Scientist: The target is a putative pterin-4-alpha-carbinolamine dehydratase from a Rhodothermaceae bacterium: MNRDPLDQKTLNDALASLQNWEFRNDRLTRTFKFADFREAVAFIVRIGFCADHLDHHPILYNVYNQVSIELTTHSAGNRVSQMDVLLAQAIDKVFGK

The starting design is a 63-residue minibinder: MSERDFTERVSITVTVNRKSPGAGREYWAKLLAGRLILLELHEANPDILPEFRISWTDEDDDQ

Computed backbone of the complex, before any changes:
Amino acid sequence: MNRDPLDQKTLNDALASLQNWEFRNDRLTRTFKFADFREAVAFIVRIGFCADHLDHHPILYNVYNQVSIELTTHSAGNRVSQMDVLLAQAIDKVFGK
Amino acid sequence: MSERDFTERVSITVTVNRKSPGAGREYWAKLLAGRLILLELHEANPDILPEFRISWTDEDDDQ
């Protein structure tokens, strides 16, 4: 089950490979900015498909062109698991493409 | 929209009870609906500041 909490070494390795994600309060956090609201909405819809495919959903806040995402795993005691890393990677691919 | 001179804020805040049957599907549905509502409102009036938040809840406090 990839929803087990990551040990510190594995977490540190994952963070080294994740672009611009921060680890704070047992969460992976990143804020994305777009040219306008349309682009932010398009991004949110695309990452929604990623989240649905993985059956793993973020905490999400959007105001106009800015999207803030927090990733954590409830069954891991609200800590970061491999599922959070996989979703962060999928989100980065959507943003970077 | 120069200088971000919004004259009105419309906010949608939703939570999903992670213990509900089909919670993942509910999250997905609320995410999409909230986006479409705010998109249409902002397209009709660019002076509206659209704000959206979705998160999980562990318990139903409104029993």

How does it sit?

Colleague: The binder's second strand pairs with a target strand, making backbone hydrogen bonds from Pro50, Phe52 and Ile54 to target Tyr64, Asn62 and Leu60. Its helix covers a largely hydrophobic target helix face running from Phe37 to Phe49. All structures and binding changes here are computed, not measured.

Scientist: Should I expect the binder substitutions R18S and P50V to leave binding intact, or change it?

Colleague: Change it, much for the worse, in the prediction. Originally, Arg18 rests against target His74, and Pro50 against target Phe37 and Tyr64. The mutant cannot be placed reliably, so its contacts are unknown, and neither substitution can be singled out. The starting design remains the running best.

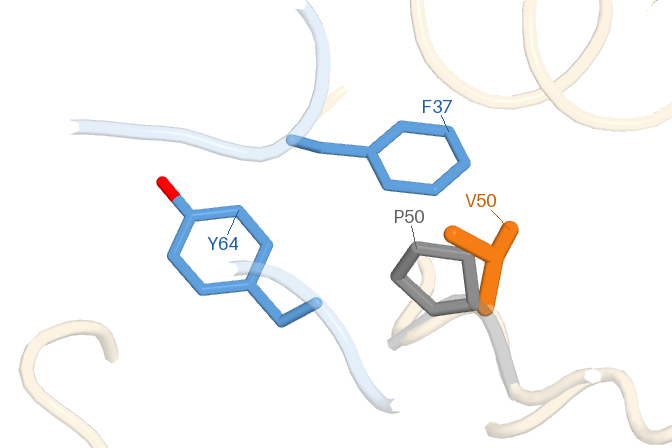
P50V is shown with target Phe37 and Tyr64, the old side chain gray, the new one orange and the target's residues blue. These views use one predicted model apiece and draw its polar contacts as dashes; the description keeps to bonds found in a majority of the models.

Scientist: Do A29L and K30R leave binding intact?

Colleague: Yes, and they are predicted to improve it. Neither helix position touches the target consistently before or after, so the contacts don't explain the gain. Both substitutions join the running best.

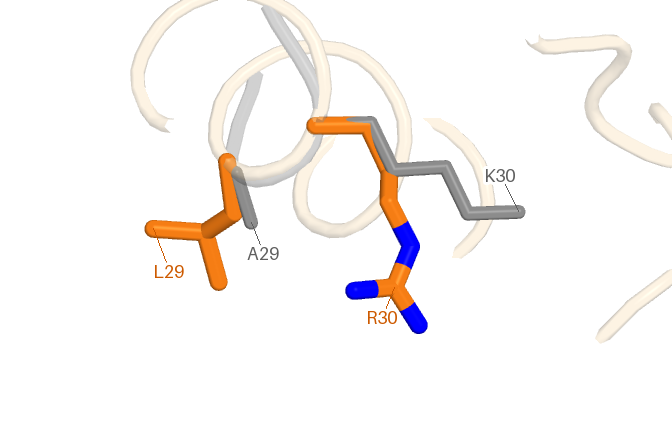
A29L and K30R are shown, with no target residue close enough to draw.

Scientist: Is binding lost with P50I and F52Q?

Colleague: Yes, predicted binding declines sharply. Both strand positions keep their backbone hydrogen bonds, but Ile50 loses proline's packing against target Tyr64, and Gln52 trades packing against target Leu60 for a hydrogen bond to target Asn62. Binder Arg35 and Ile54 also lose side-chain contacts. Strand pairing alone seems insufficient, and the pair is dropped.

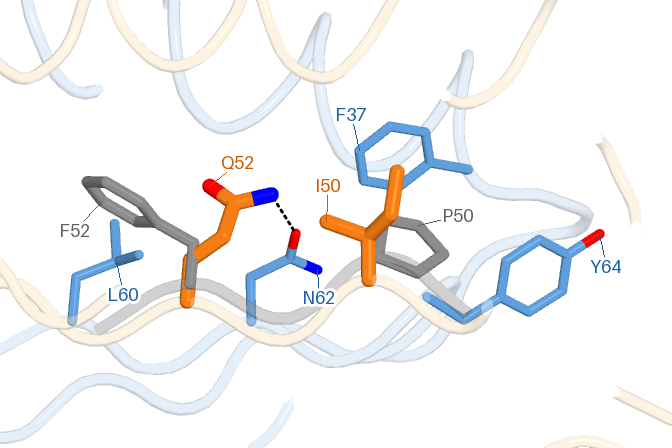
P50I and F52Q are shown with target Phe37, Leu60, Asn62 and Tyr64.

Scientist: Should I expect R18K with L38F to preserve binding, or change it?

Colleague: Change it, with a large predicted loss. Lys18 gives up arginine's contact with target His74 and only grazes target His57. Phe38 meets target Phe37 as leucine did. The lost loop contact or the bulkier ring could be responsible, and new packing elsewhere doesn't compensate. Neither is kept.

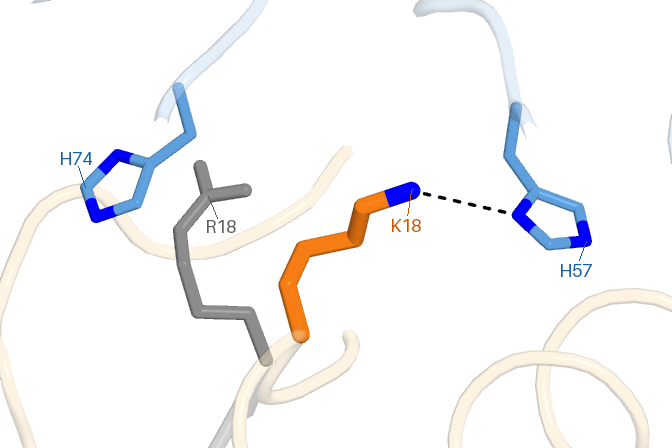
R18K is shown with target His57 and His74.

Scientist: Do L31Y and E51Y leave binding intact?

Colleague: No, they severely impair modelled binding and are discarded. Leu31 lies against target Ile44, while Glu51 touches and hydrogen-bonds to target Tyr61. Large rings might crowd these sites, but the mutant has no dependable placement to confirm that.

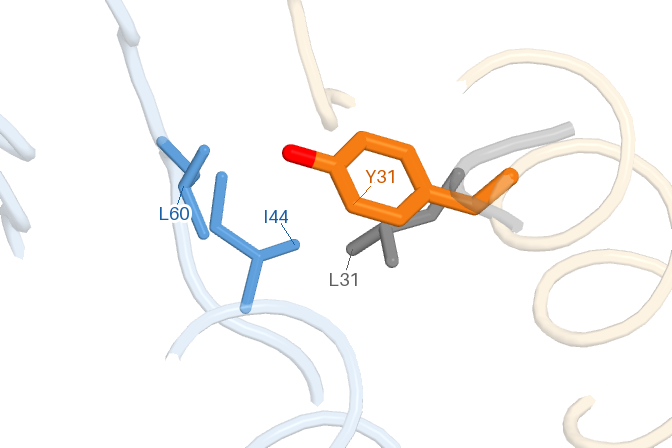
L31Y is shown with target Ile44 and Leu60.

Scientist: Is binding lost with R9I?

Colleague: Yes, computed binding declines, so arginine stays. Arg9, on the binder's first strand, only brushes target Val63, and isoleucine makes no lasting contact. So faint an interaction hardly explains the decline.

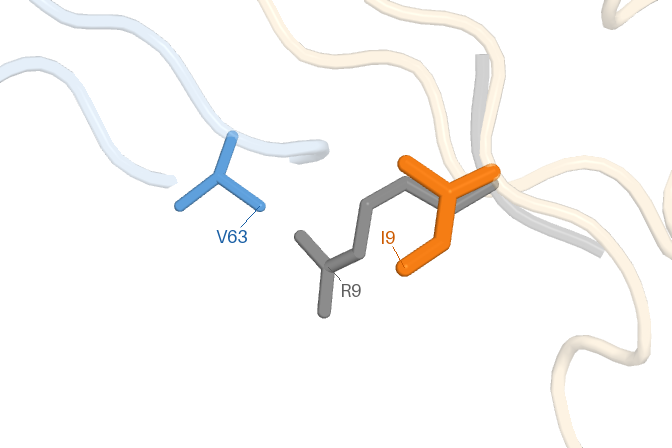
R9I is shown with target Val63.

Scientist: Should I expect F52L to leave binding intact, or change it?

Colleague: Change it, for the worse, as modelled. Leucine keeps the backbone bond to target Asn62, but both it and binder Ile54 lose packing against target Leu60, while several helix contacts shift. The Gln52 mutant loses that same packing, suggesting that the ring's reach matters beyond being hydrophobic. Phe52 stays.

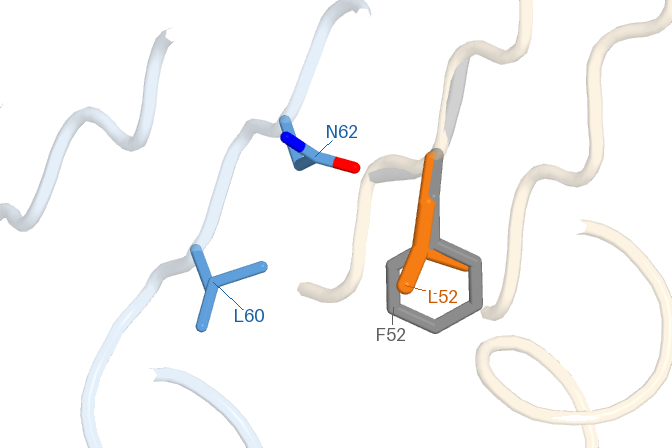
F52L is shown with target Leu60 and Asn62.

Scientist: Does R35M leave binding intact?

Colleague: Yes, and it greatly improves predicted binding. Arg35, in the binder's helix, leans on target Ile44 and hydrogen-bonds to target Asn62. Methionine gives up that bond, keeps Ile44 and adds target Val41. A flexible, uncharged side chain probably suits this greasy patch because it packs without the cost of burying a charge. This mutant becomes the running best.

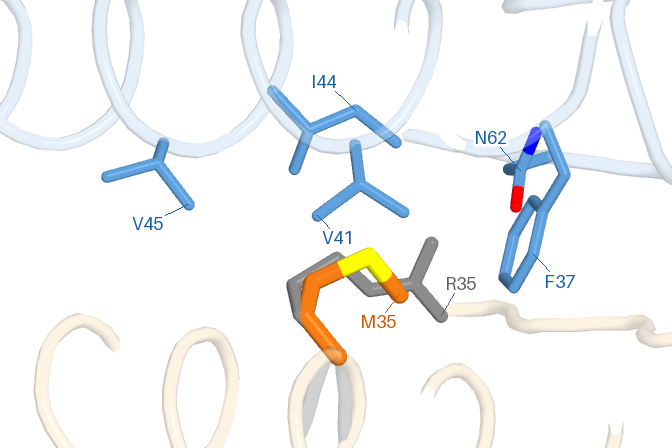
R35M is shown with target Phe37, Val41, Ile44, Val45 and Asn62.

Scientist: Is binding lost with L38A and E51N?

Colleague: Yes, it is predicted to fall steeply, and neither is kept. Ala38 scarcely reaches target Phe37, which leucine covered, whereas Asn51 retains glutamate's packing and hydrogen bond with target Tyr61. Lost hydrophobic cover is a plausible cause, though this mutant doesn't separate the two substitutions.

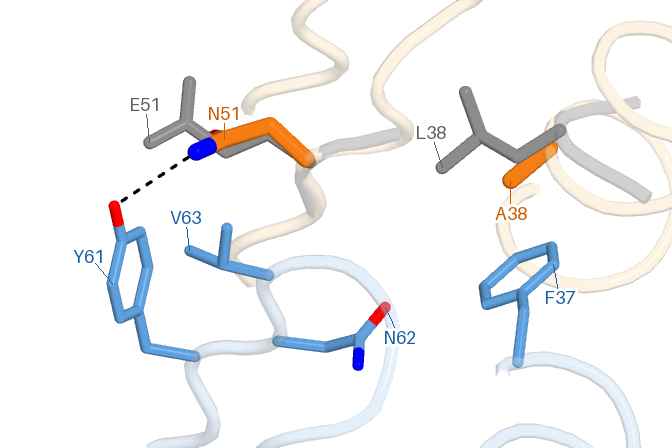
L38A and E51N are shown with target Phe37, Tyr61, Asn62 and Val63.

Scientist: Should I expect Y27D and W56Y to leave binding intact, or change it?

Colleague: Change it, much for the worse, by prediction. Tyr27 nestles against target His57 and Pro58 and hydrogen-bonds to the latter's backbone; the short, charged aspartate holds none of this. Tyr56 exchanges tryptophan's contact with target His57 for target Pro58 and Ile59, including a bond to the Pro58 backbone. Binder Trp28 and Leu31 also lose contacts with the target helix, suggesting disturbed seating. Both substitutions are dropped.

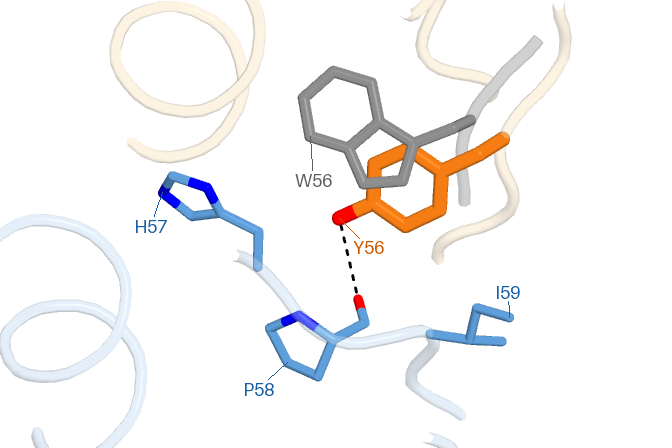
W56Y is shown with target His57, Pro58 and Ile59.

Scientist: Does Y27L leave binding intact?

Colleague: No, it impairs predicted binding. Leucine still touches target His57, but loses the packing and hydrogen bond at target Pro58. Asp27 lacks those too, so this target loop probably favors tyrosine's combination of ring and hydroxyl. Tyr27 stays.

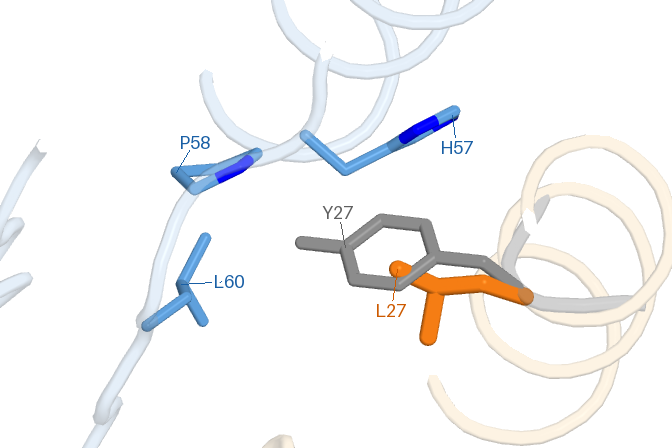
Y27L is shown with target His57, Pro58 and Leu60.

Scientist: Is binding lost with R53V?

Colleague: No, it's preserved in the prediction. Valine lies against target Tyr61 as arginine does, so that contact apparently needs neither length nor charge. With no clear gain, the running best keeps Arg53.

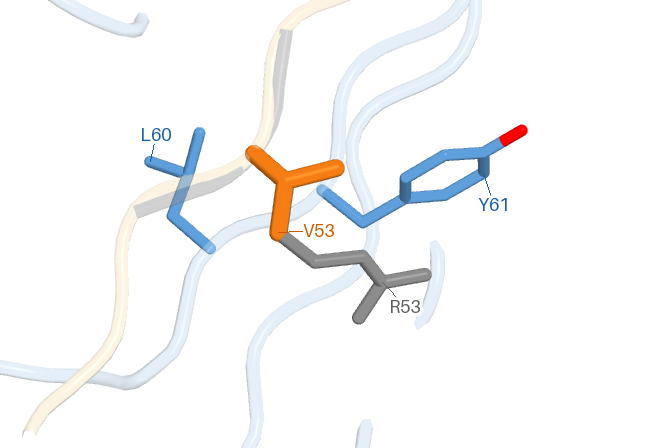
R53V is shown with target Leu60 and Tyr61.

Scientist: Should I expect L49W and P50Y to preserve binding, or change it?

Colleague: Change it, with a large computed loss. Trp49 keeps leucine's contact with target Val63. Tyr50, however, only skims the target strand, losing proline's packing against target Phe37 and Tyr64 and its backbone bond. Binder Phe6 and Arg53 lose contacts too. The added bulk may pry this end of the strand away, and neither substitution is kept.

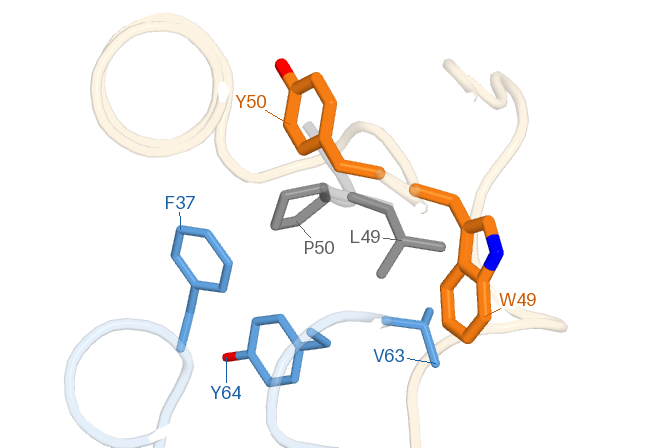
L49W and P50Y are shown with target Phe37, Val63 and Tyr64.

Scientist: Does R53K leave binding intact?

Colleague: Yes, predicted binding is essentially untouched. Lysine meets target Tyr61, as arginine and valine do, which suggests that a little aliphatic surface is enough here. The running best is unchanged.

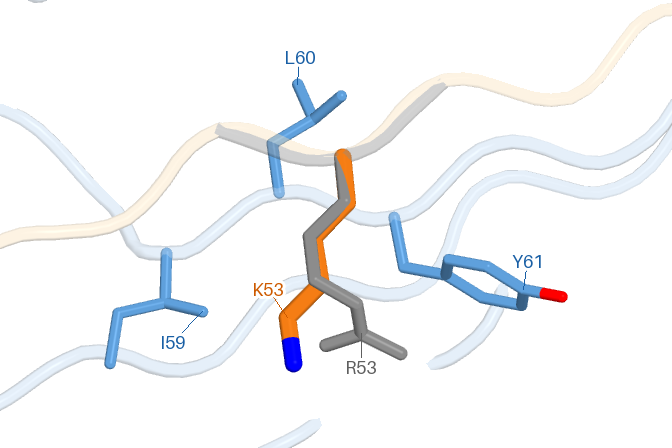
R53K is shown with target Ile59, Leu60 and Tyr61.

Scientist: Is binding lost with F6R?

Colleague: No, it's expected to hold about level. Phe6, in a binder loop, rests on target Tyr64, while arginine finds no regular partner. That contact seems dispensable, perhaps because binder Arg4, His42 and Pro50 also cover the ring. The substitution isn't carried forward.

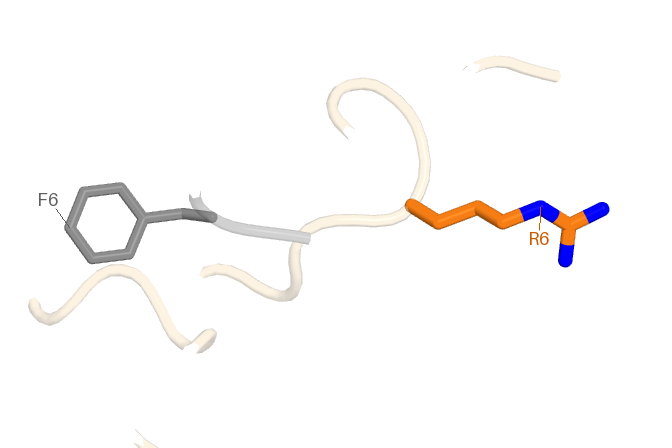
F6R is shown with the old binder laid onto the new pose and no target residue close enough to draw.

Scientist: Should I expect G24S and W28L to leave binding intact, or change it?

Colleague: Change it, for the better, as predicted. Gly24 just grazes target Asp55 and His57, whereas serine hydrogen-bonds to Asp55. Leu28 keeps tryptophan's contacts with target Gly48, Phe49 and Asp52. Binder Leu31 gains target Gly48, and binder Met35 gains target Val45. The new bond, closer seating allowed by the smaller leucine, or both may help. The pair joins the running best.

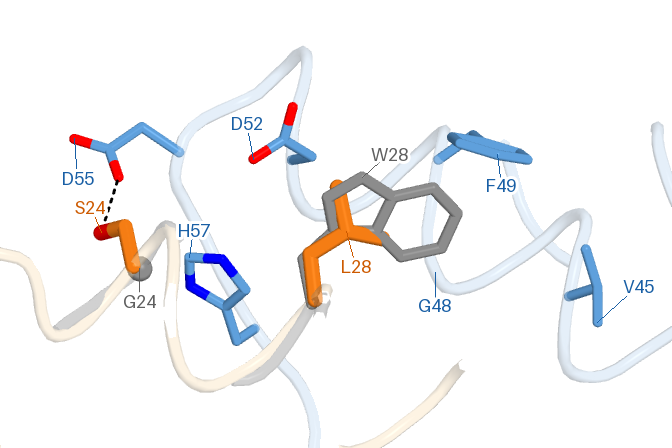
G24S and W28L are shown with target Val45, Gly48, Phe49, Asp52, Asp55 and His57.

Scientist: Where does that leave the design?

Colleague: The overall best carries G24S, W28L, A29L, K30R and R35M. It is predicted to bind far better than the start, with a confidently modelled interface.

Its sequence is: MSERDFTERVSITVTVNRKSPGASREYLLRLLAGMLILLELHEANPDILPEFRISWTDEDDDQ

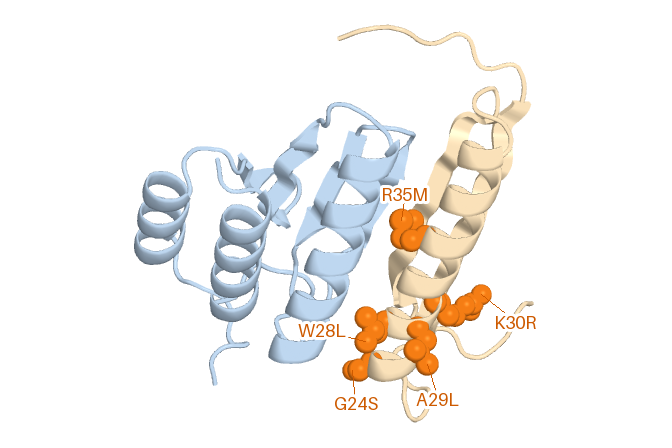
The whole final complex is shown with the target pale blue, the binder pale orange and the side chains that differ from the start as orange spheres.

Scientist: What does this target want from a binder?

Colleague: The predictions favor a nonpolar helix face against target Phe37, Val41, Ile44, Val45 and Phe49. The clearest preference is methionine over arginine at binder position 35, even at the price of a hydrogen bond, with leucines around it at 28, 31, 32, 38 and 39. Near the target's loop, they favor binder Tyr27 for packing and hydrogen bonding. Ser24 with Leu28, and Leu29 with Arg30, are supported only as pairs.

Along the binder's pairing strand, they favor intact backbone bonds, an aromatic Phe52 against target Leu60, and probably a compact Pro50. Every mutant replacing that proline fares far worse, though each carries another substitution. Binder positions 6 and 53 tolerate the replacements tried. The predictions argue against leucine at 27 or 52 and isoleucine at 9 and, less certainly, against replacing Arg18, enlarging Leu31 or resizing Leu38.